Side-chain substitutions in a minibinder for SecB

The target is preprotein translocase subunit SecB from Bacillales.

Target sequence: MERPVISFQKYEILNIDYKKVNEQAIEKADISTEVSVGISEGLEAGKVEIDVSSSDPINNRIIKVKVRGLFIINDKSDIEKIKLFLAQNGTAMLYPYVRGIVSMVSALDSETSILLPTINTTK

Starting binder, 67 residues: MKAALIYLFLKSKIKSAPEEKRKEIEELIEKHPDEDFAEFLIELLDRFFGLKLYYDGDFLFFYVPIN

Co-folded model of the target and the binder:
């Protein structure tokens, strides 16, 4: 049976930060997401890191979550292919964990939770 | 060995680039002294392809554009 290009191994929570802020300190609701992918020398291991910051003016809070996924690279034939699969498939495998963490944390002391939008890494 | 991985990635990007861009990059590489070669290659990737990379000692990281 053929192996996938990358295999998800595990994830790590690097940071969860919840801060209440002063009323009106946040002008507009905003969610920013940064994704980076890492490839080790020898093309054997991969990483995906997702860093989300959510500014919520309704509940006067800023929630930041950073998560890292660890992957095994099974097909070392093309570094561009490895990068593409980490960026697309790796992110898709990791993002549900980030979405779940943000939802849980935002629901702890509020009647409304924050649901992160869908993510598109095809560029 | 950090330069080797960066160079491998640069070569893959050059393959799909217009001939004029490829020749310019290859000429710059040929003329560059051996010092700070990894940093030079990262600069080339940014200058010619707009790619932001960093190396953390073990992994070469690429920022992923998000729509």
């Amino acid at each position: 049976m053929e192996r996938p290009v990358i295999s998800f191994q595990k994830y790590e929570i690097l940071n969860i930060d919840y801060k209440k802020v002063n009323e009106q300190a946040i002008e507009k609701a905003d969610i920013s997401t940064e994704v980076s992918v890492g490839i080790s020398e020898g093309l054997e291991a991969g990483k995906v890191e997702i860093d989300v910051s959510s500014s919520d003016p309704i509940n006067n809070r800023i929630i930041k979550v950073k998560v890292r996924g660890l992957f095994i690279i099974n097909d070392k034939s093309d570094i561009e292919k490895i990068k593409l699969f980490l960026a697309q498939n790796g992110t898709a495998m990791l993002y549900p964990y980030v979405r779940g963490i943000v939802s849980m944390v935002s629901a702890l002391d509020s009647e409304t939770s924050i649901l992160l939008p869908t993510i598109n890494t095809t560029k | 060995m950090k330069a080797a991985l960066i160079y491998l990635f640069l070569k893959s990007k050059i393959k799909s680039a217009p001939e004029e861009k490829r020749k310019e990059i290859e000429e710059l590489i040929e003329k560059h002294p051996d010092e700070d070669f990894a940093e030079f290659l990262i600069e080339l990737l940014d200058r010619f392809f707009g790619l932001k990379l960093y190396y953390d000692g073990d992994f070469l990281f690429f920022y992923v554009p998000i729509n």

All structures here are computed, and every verdict on binding is a prediction from a modelled interface, not a measurement.

How does Leu5Phe, in the binder's first helix, compare with the starting design in predicted affinity?

Result: It matches it closely and is not kept. Leucine only grazes target Ile39, Ser40, Glu41, Leu43 and Ile79. The larger ring rests against all but Ile79, yet the closer contact brings no clear benefit.

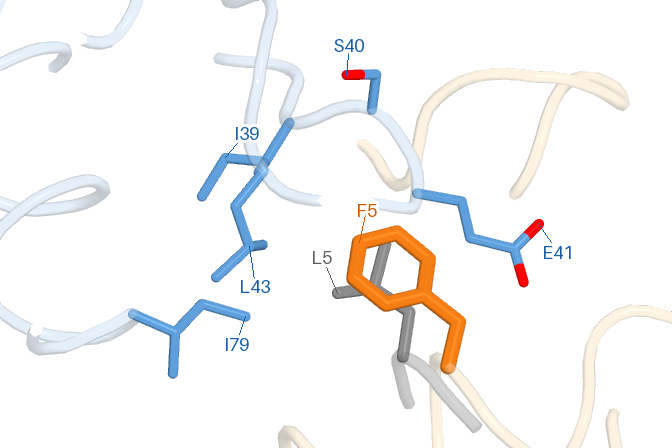
Leu5Phe near target Ile39, Ser40, Glu41, Leu43 and Ile79, with the old side chain gray, the new one orange and target residues blue. Here and below, any dashes link polar atoms that lie close in one sampled model; the text follows the consensus of the predictions, so the two can differ.

What do Leu60Asn and Phe61Met together do to the modelled strength of the complex?

Result: They weaken it greatly and are dropped. Both lie in the binder's second strand, where Leu60 makes a backbone hydrogen bond with target Ile39, and Phe61 covers target Ser36, Val37, Gly38, Lys47 and Glu49. The variant cannot be placed reliably. Asparagine suits strands poorly and methionine lacks a flat ring, but either could be responsible.

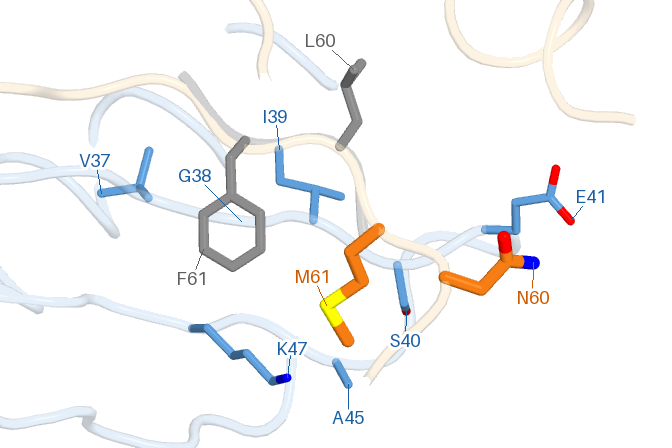
Leu60Asn and Phe61Met laid onto the earlier pose, near target Val37 to Glu41, Ala45 and Lys47.

True or false: Phe59Arg would boost predicted affinity.

Result: False; it falls steeply, and Phe59 stays. From the same strand, its ring lies across target Gly38 to Ser40 and Ala45 to Lys47. Arginine leaves the binding position uncertain; a long, charged chain probably suits this patch of small residues poorly, especially beside Lys47.

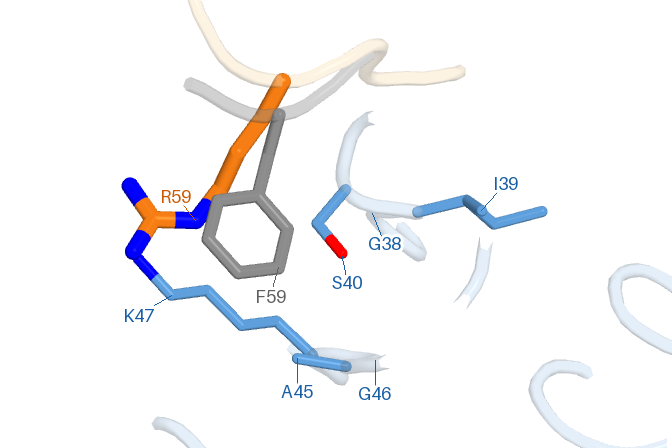
Phe59Arg laid onto the earlier pose, near target Gly38 to Ser40 and Ala45 to Lys47.

Can Phe62Val with Val64Ser be regarded as beneficial for modelled binding?

Result: No, the pair is detrimental and is discarded. The backbone hydrogen bonds survive, from binder 62 to target Val37 and from 64 to Val35. However, Val62 keeps side-chain contact only with target Lys83, losing Val37 and Ile39, while Ser64 gives up valine's packing against target Val35 to Val37, Ala87 and Thr121. Lost hydrophobic contact probably outweighs a new salt bridge between binder Asp56 and target Lys47.

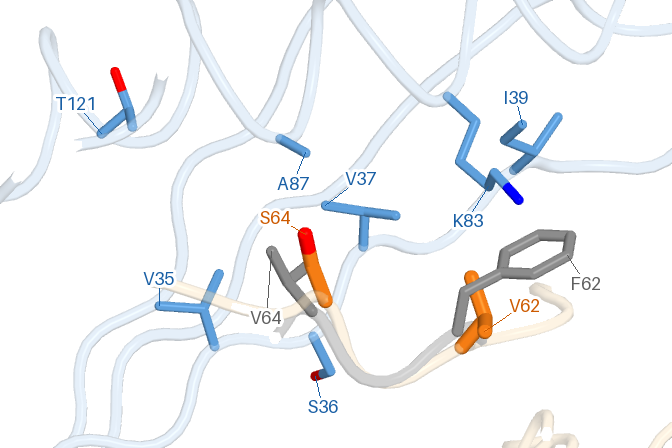
Phe62Val and Val64Ser near target Val35 to Val37, Ile39, Lys83, Ala87 and Thr121.

Is predicted binding enhanced by Phe61Trp with Tyr63Asp?

Result: No, it is essentially unaltered, and neither is kept. Tryptophan covers the same target residues as phenylalanine, suggesting room for either ring. Position 63 merely brushes target Val35 and Ser36, before and after.

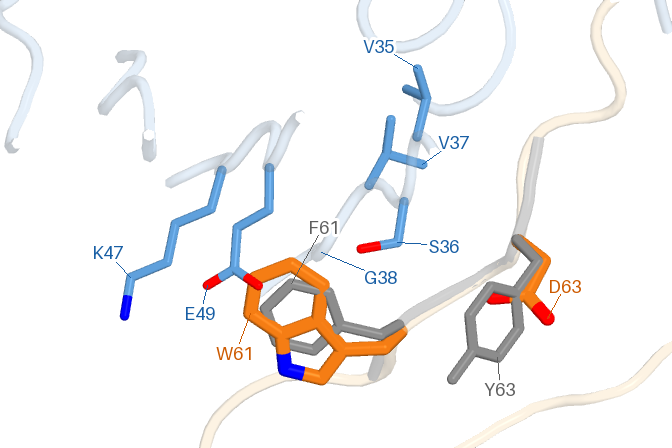
Phe61Trp and Tyr63Asp near target Val35 to Gly38, Lys47 and Glu49.

How does Asp58Glu compare in predicted affinity with the best design so far, still the starting one?

Result: The two are about level, so Asp58 remains. This binder loop position goes from skimming target Ile39 to Glu41 to making a backbone hydrogen bond with Glu41. That bond does not use the longer side chain and brings no evident gain.

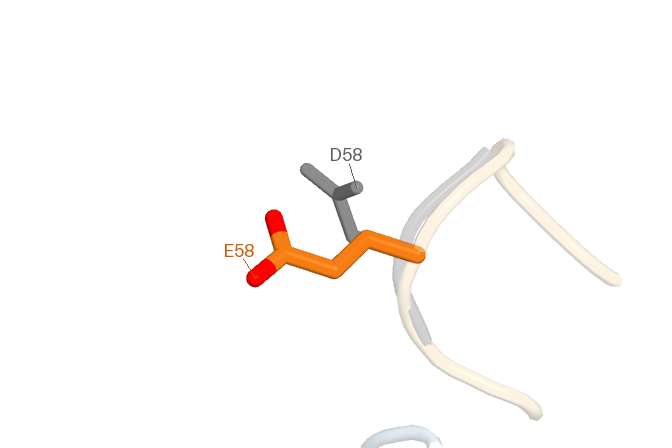
Asp58Glu, with no target residue close enough to be drawn.

What does Phe59Leu do to the modelled strength of the complex?

Result: It weakens it sharply and is rejected. Leucine holds target Gly38 to Ser40 and Lys47 but misses Ala45 and Gly46, and binder Asp56 moves near the similarly charged target Glu49. These shifts alone do not explain so large a drop, but being hydrophobic is apparently not enough here.

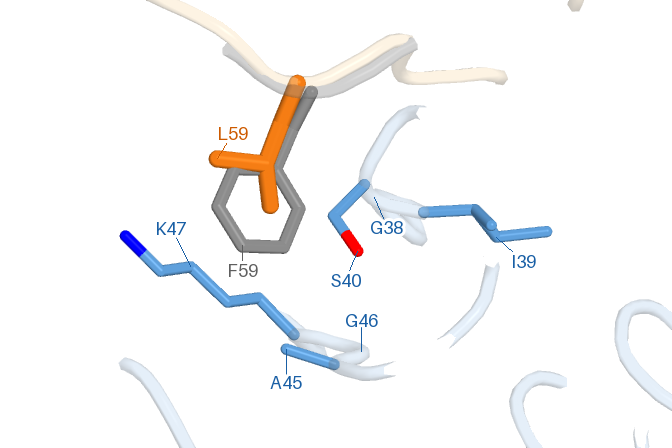
Phe59Leu near target Gly38 to Ser40 and Ala45 to Lys47.

True or false: Ser12Asn would raise predicted affinity.

Result: False; it stays level, and serine is retained. Ser12, in the first helix, hydrogen-bonds to target Glu80, whereas asparagine only grazes Ile79 and Glu80. A new hydrogen bond from binder Tyr55 to target Glu41 may compensate.

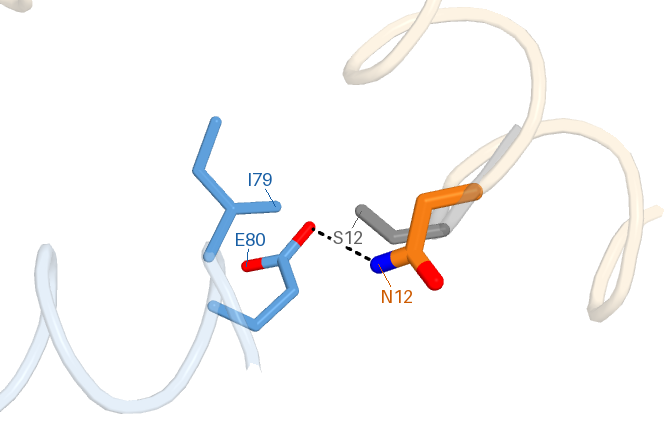
Ser12Asn near target Ile79 and Glu80.

Can Phe59Ile with Phe62Trp be considered helpful in this round's prediction?

Result: No, the pair is inconsequential and is left behind. Trp62 keeps phenylalanine's contacts and adds target Gly38. Ile59 touches the same target residues as leucine did, without the steep loss. Isoleucine branches at its first side-chain carbon, a shape that favors strands and may help, though tryptophan could also be offsetting a cost.

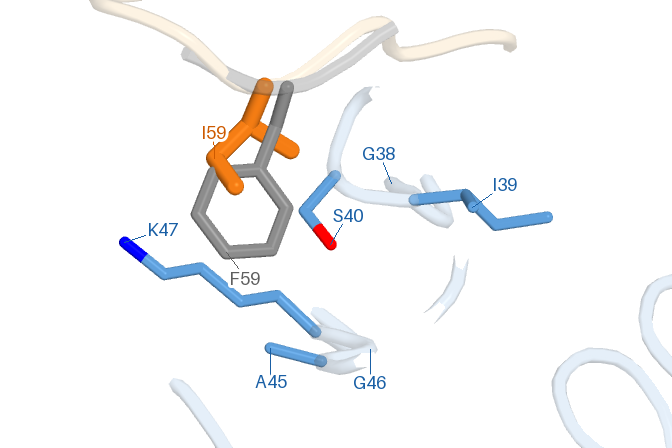
Phe59Ile near target Gly38 to Ser40 and Ala45 to Lys47.

Is predicted binding enhanced by Val64Ile?

Result: Yes, and this becomes the best design so far. Just past the binder's second strand, isoleucine keeps the backbone bond to target Val35 and nestles against Val35, Val37, Ala87 and Thr121. No new partner appears; contact with target Ser36 is lost, as is that of binder Phe62 with target Ile39. The extra carbon plausibly fills this largely hydrophobic site better.

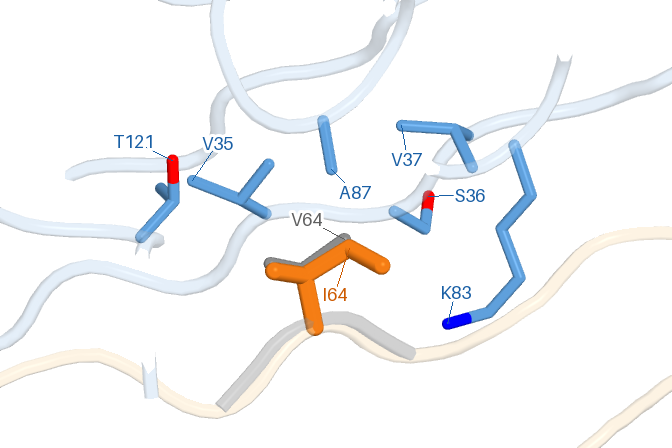
Val64Ile near target Val35 to Val37, Lys83, Ala87 and Thr121.

How does Phe9Arg compare with the Ile64 design in predicted affinity?

Result: It falls far short and is dropped. Phe9, in the first helix, leans on Ile79, Glu80 and Lys83 of a target helix. Arginine forms a salt bridge with Glu80, but loses Ile79 and brings positive charge near Lys83, while binder Lys13 loses its own bridge to Glu80. Hydrophobic contact seems to be sacrificed for no net gain in charge pairing.

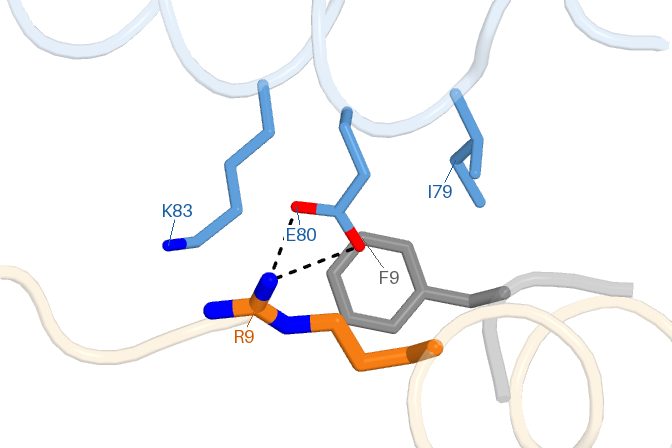
Phe9Arg near target Ile79, Glu80 and Lys83.

What does Phe59Gln do to the modelled strength of the complex?

Result: It weakens it severely and is not kept. Glutamine reaches target Ile39, Ser40 and Lys47 but leaves Gly38, Ala45 and Gly46. Like arginine, it is flexible and polar, probably a poor cover for this stretch of target strand.

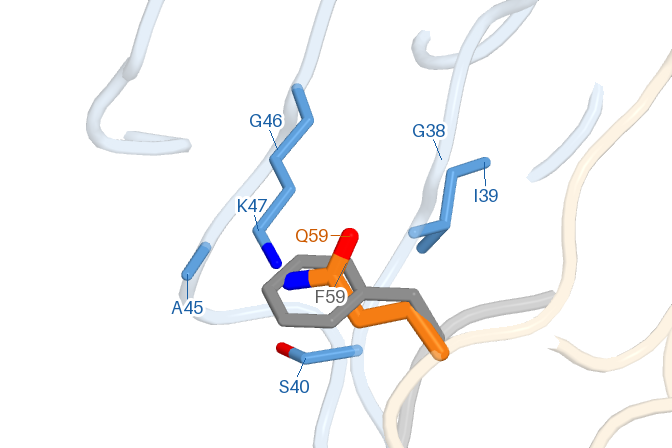
Phe59Gln near target Gly38 to Ser40 and Ala45 to Lys47.

True or false: Tyr54Thr would boost predicted affinity.

Result: False; it goes down, so tyrosine stays. From the binder's first strand, Tyr54 lightly touches target Ser36 and Glu49, while threonine makes no lasting contact. Binder Phe61 also loses target Ser36, although Phe62 regains target Ile39. The tyrosine may matter partly by supporting the neighboring Phe61 ring.

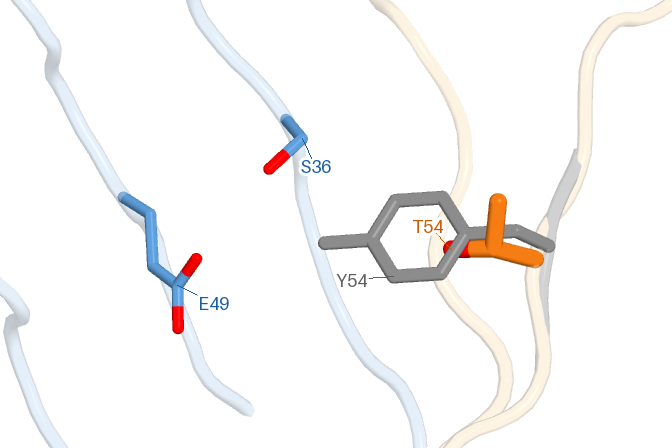
Tyr54Thr near target Ser36 and Glu49.

Can Phe62Leu be regarded as beneficial for modelled binding?

Result: No, it makes little difference and is not adopted. Leucine keeps the backbone bond to target Val37 and the contact with Lys83, but its side chain leaves Val37. Elsewhere, binder Tyr54 gains a hydrogen bond to target Ser36, while binder Ser12 loses one to target Glu80. A ring seems optional at 62, hinting that Ser64 may have been the costlier half of the earlier pair.

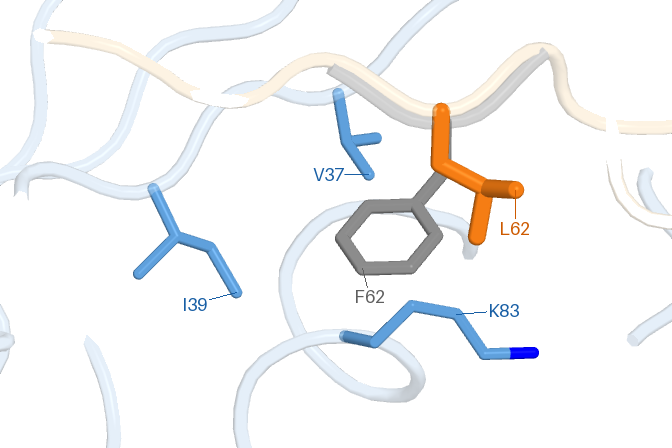
Phe62Leu near target Val37, Ile39 and Lys83.

Is predicted binding enhanced by Met1Ser with Phe59Val?

Result: Yes, and both join Ile64 in the best design so far. Ser1 brushes target Glu41, where methionine had no steady contact. Val59 covers only target Gly38 to Ser40, so reaching Ala45 to Lys47 appears dispensable. Binder Lys2 gains a backbone hydrogen bond to target Glu41, Leu5 settles against that residue, and Tyr54 hydrogen-bonds to target Ser36. Valine shares isoleucine's strand-favoring branch, but neither substitution can be credited alone.

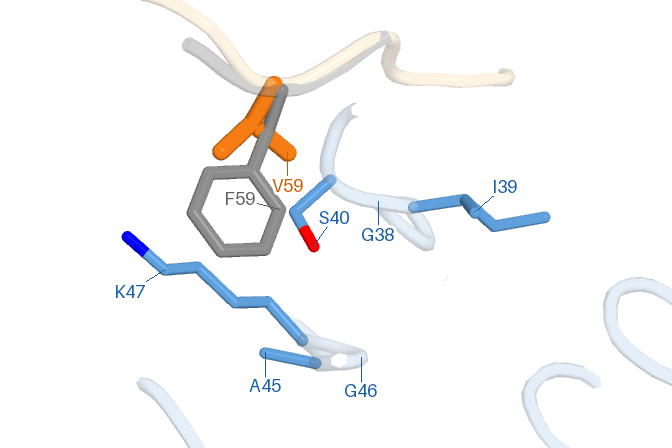
Phe59Val near target Gly38 to Ser40 and Ala45 to Lys47.

How does Phe9Ala compare with that design in predicted affinity?

Result: It falls short, and Phe9 is retained. Alanine just reaches target Ile79 and loses Glu80 and Lys83. Binder Ser12 switches its hydrogen bond from target Glu80 to Asp78, and binder Lys13 loses its backbone hydrogen bond to Glu80. As with arginine, removing the ring appears to loosen the contact between the helices.

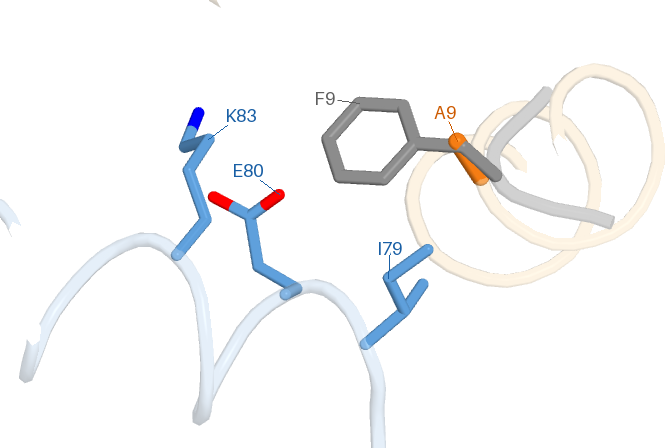
Phe9Ala near target Ile79, Glu80 and Lys83.

The best design overall carries Met1Ser, Phe59Val and Val64Ile. It is predicted to bind far better than the starting design, with a confidently modelled interface.

Final binder: SKAALIYLFLKSKIKSAPEEKRKEIEELIEKHPDEDFAEFLIELLDRFFGLKLYYDGDVLFFYIPIN

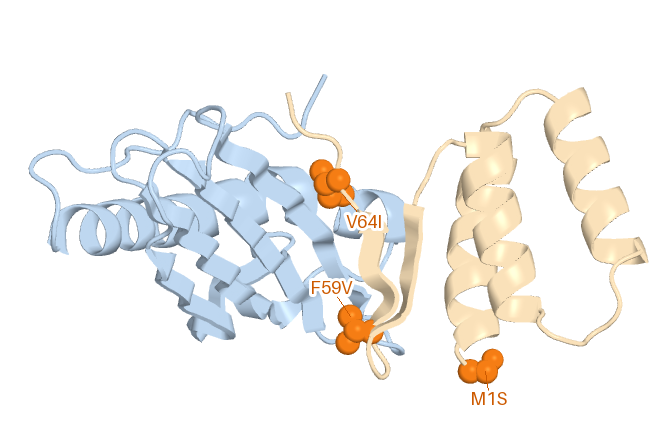
The final complex, with the target pale blue, the binder pale orange and side chains that differ from the start as orange spheres.

What does this target want from a binder? The predictions favor a strand running alongside target Val35 to Ile39, held by backbone hydrogen bonds from binder 60, 62 and 64. At 59 they favor a nonpolar, strand-friendly side chain: phenylalanine, or valine or isoleucine, though those two were tried only with a second substitution. They favor a ring at 61, supported by Tyr54, a sizeable hydrophobic residue at 62, and isoleucine at 64 against target Val35, Val37, Ala87 and Thr121. On the binder's helix, they favor Phe9 against target Ile79, Glu80 and Lys83.

The predictions argue against arginine, glutamine or leucine at 59, arginine or alanine at 9, threonine at 54, and the pairs Asn60 with Met61 and Val62 with Ser64. The changes tried at 5, 12, 58 and 63 appear tolerated, and an added hydrogen bond or salt bridge is no assurance of better predicted binding.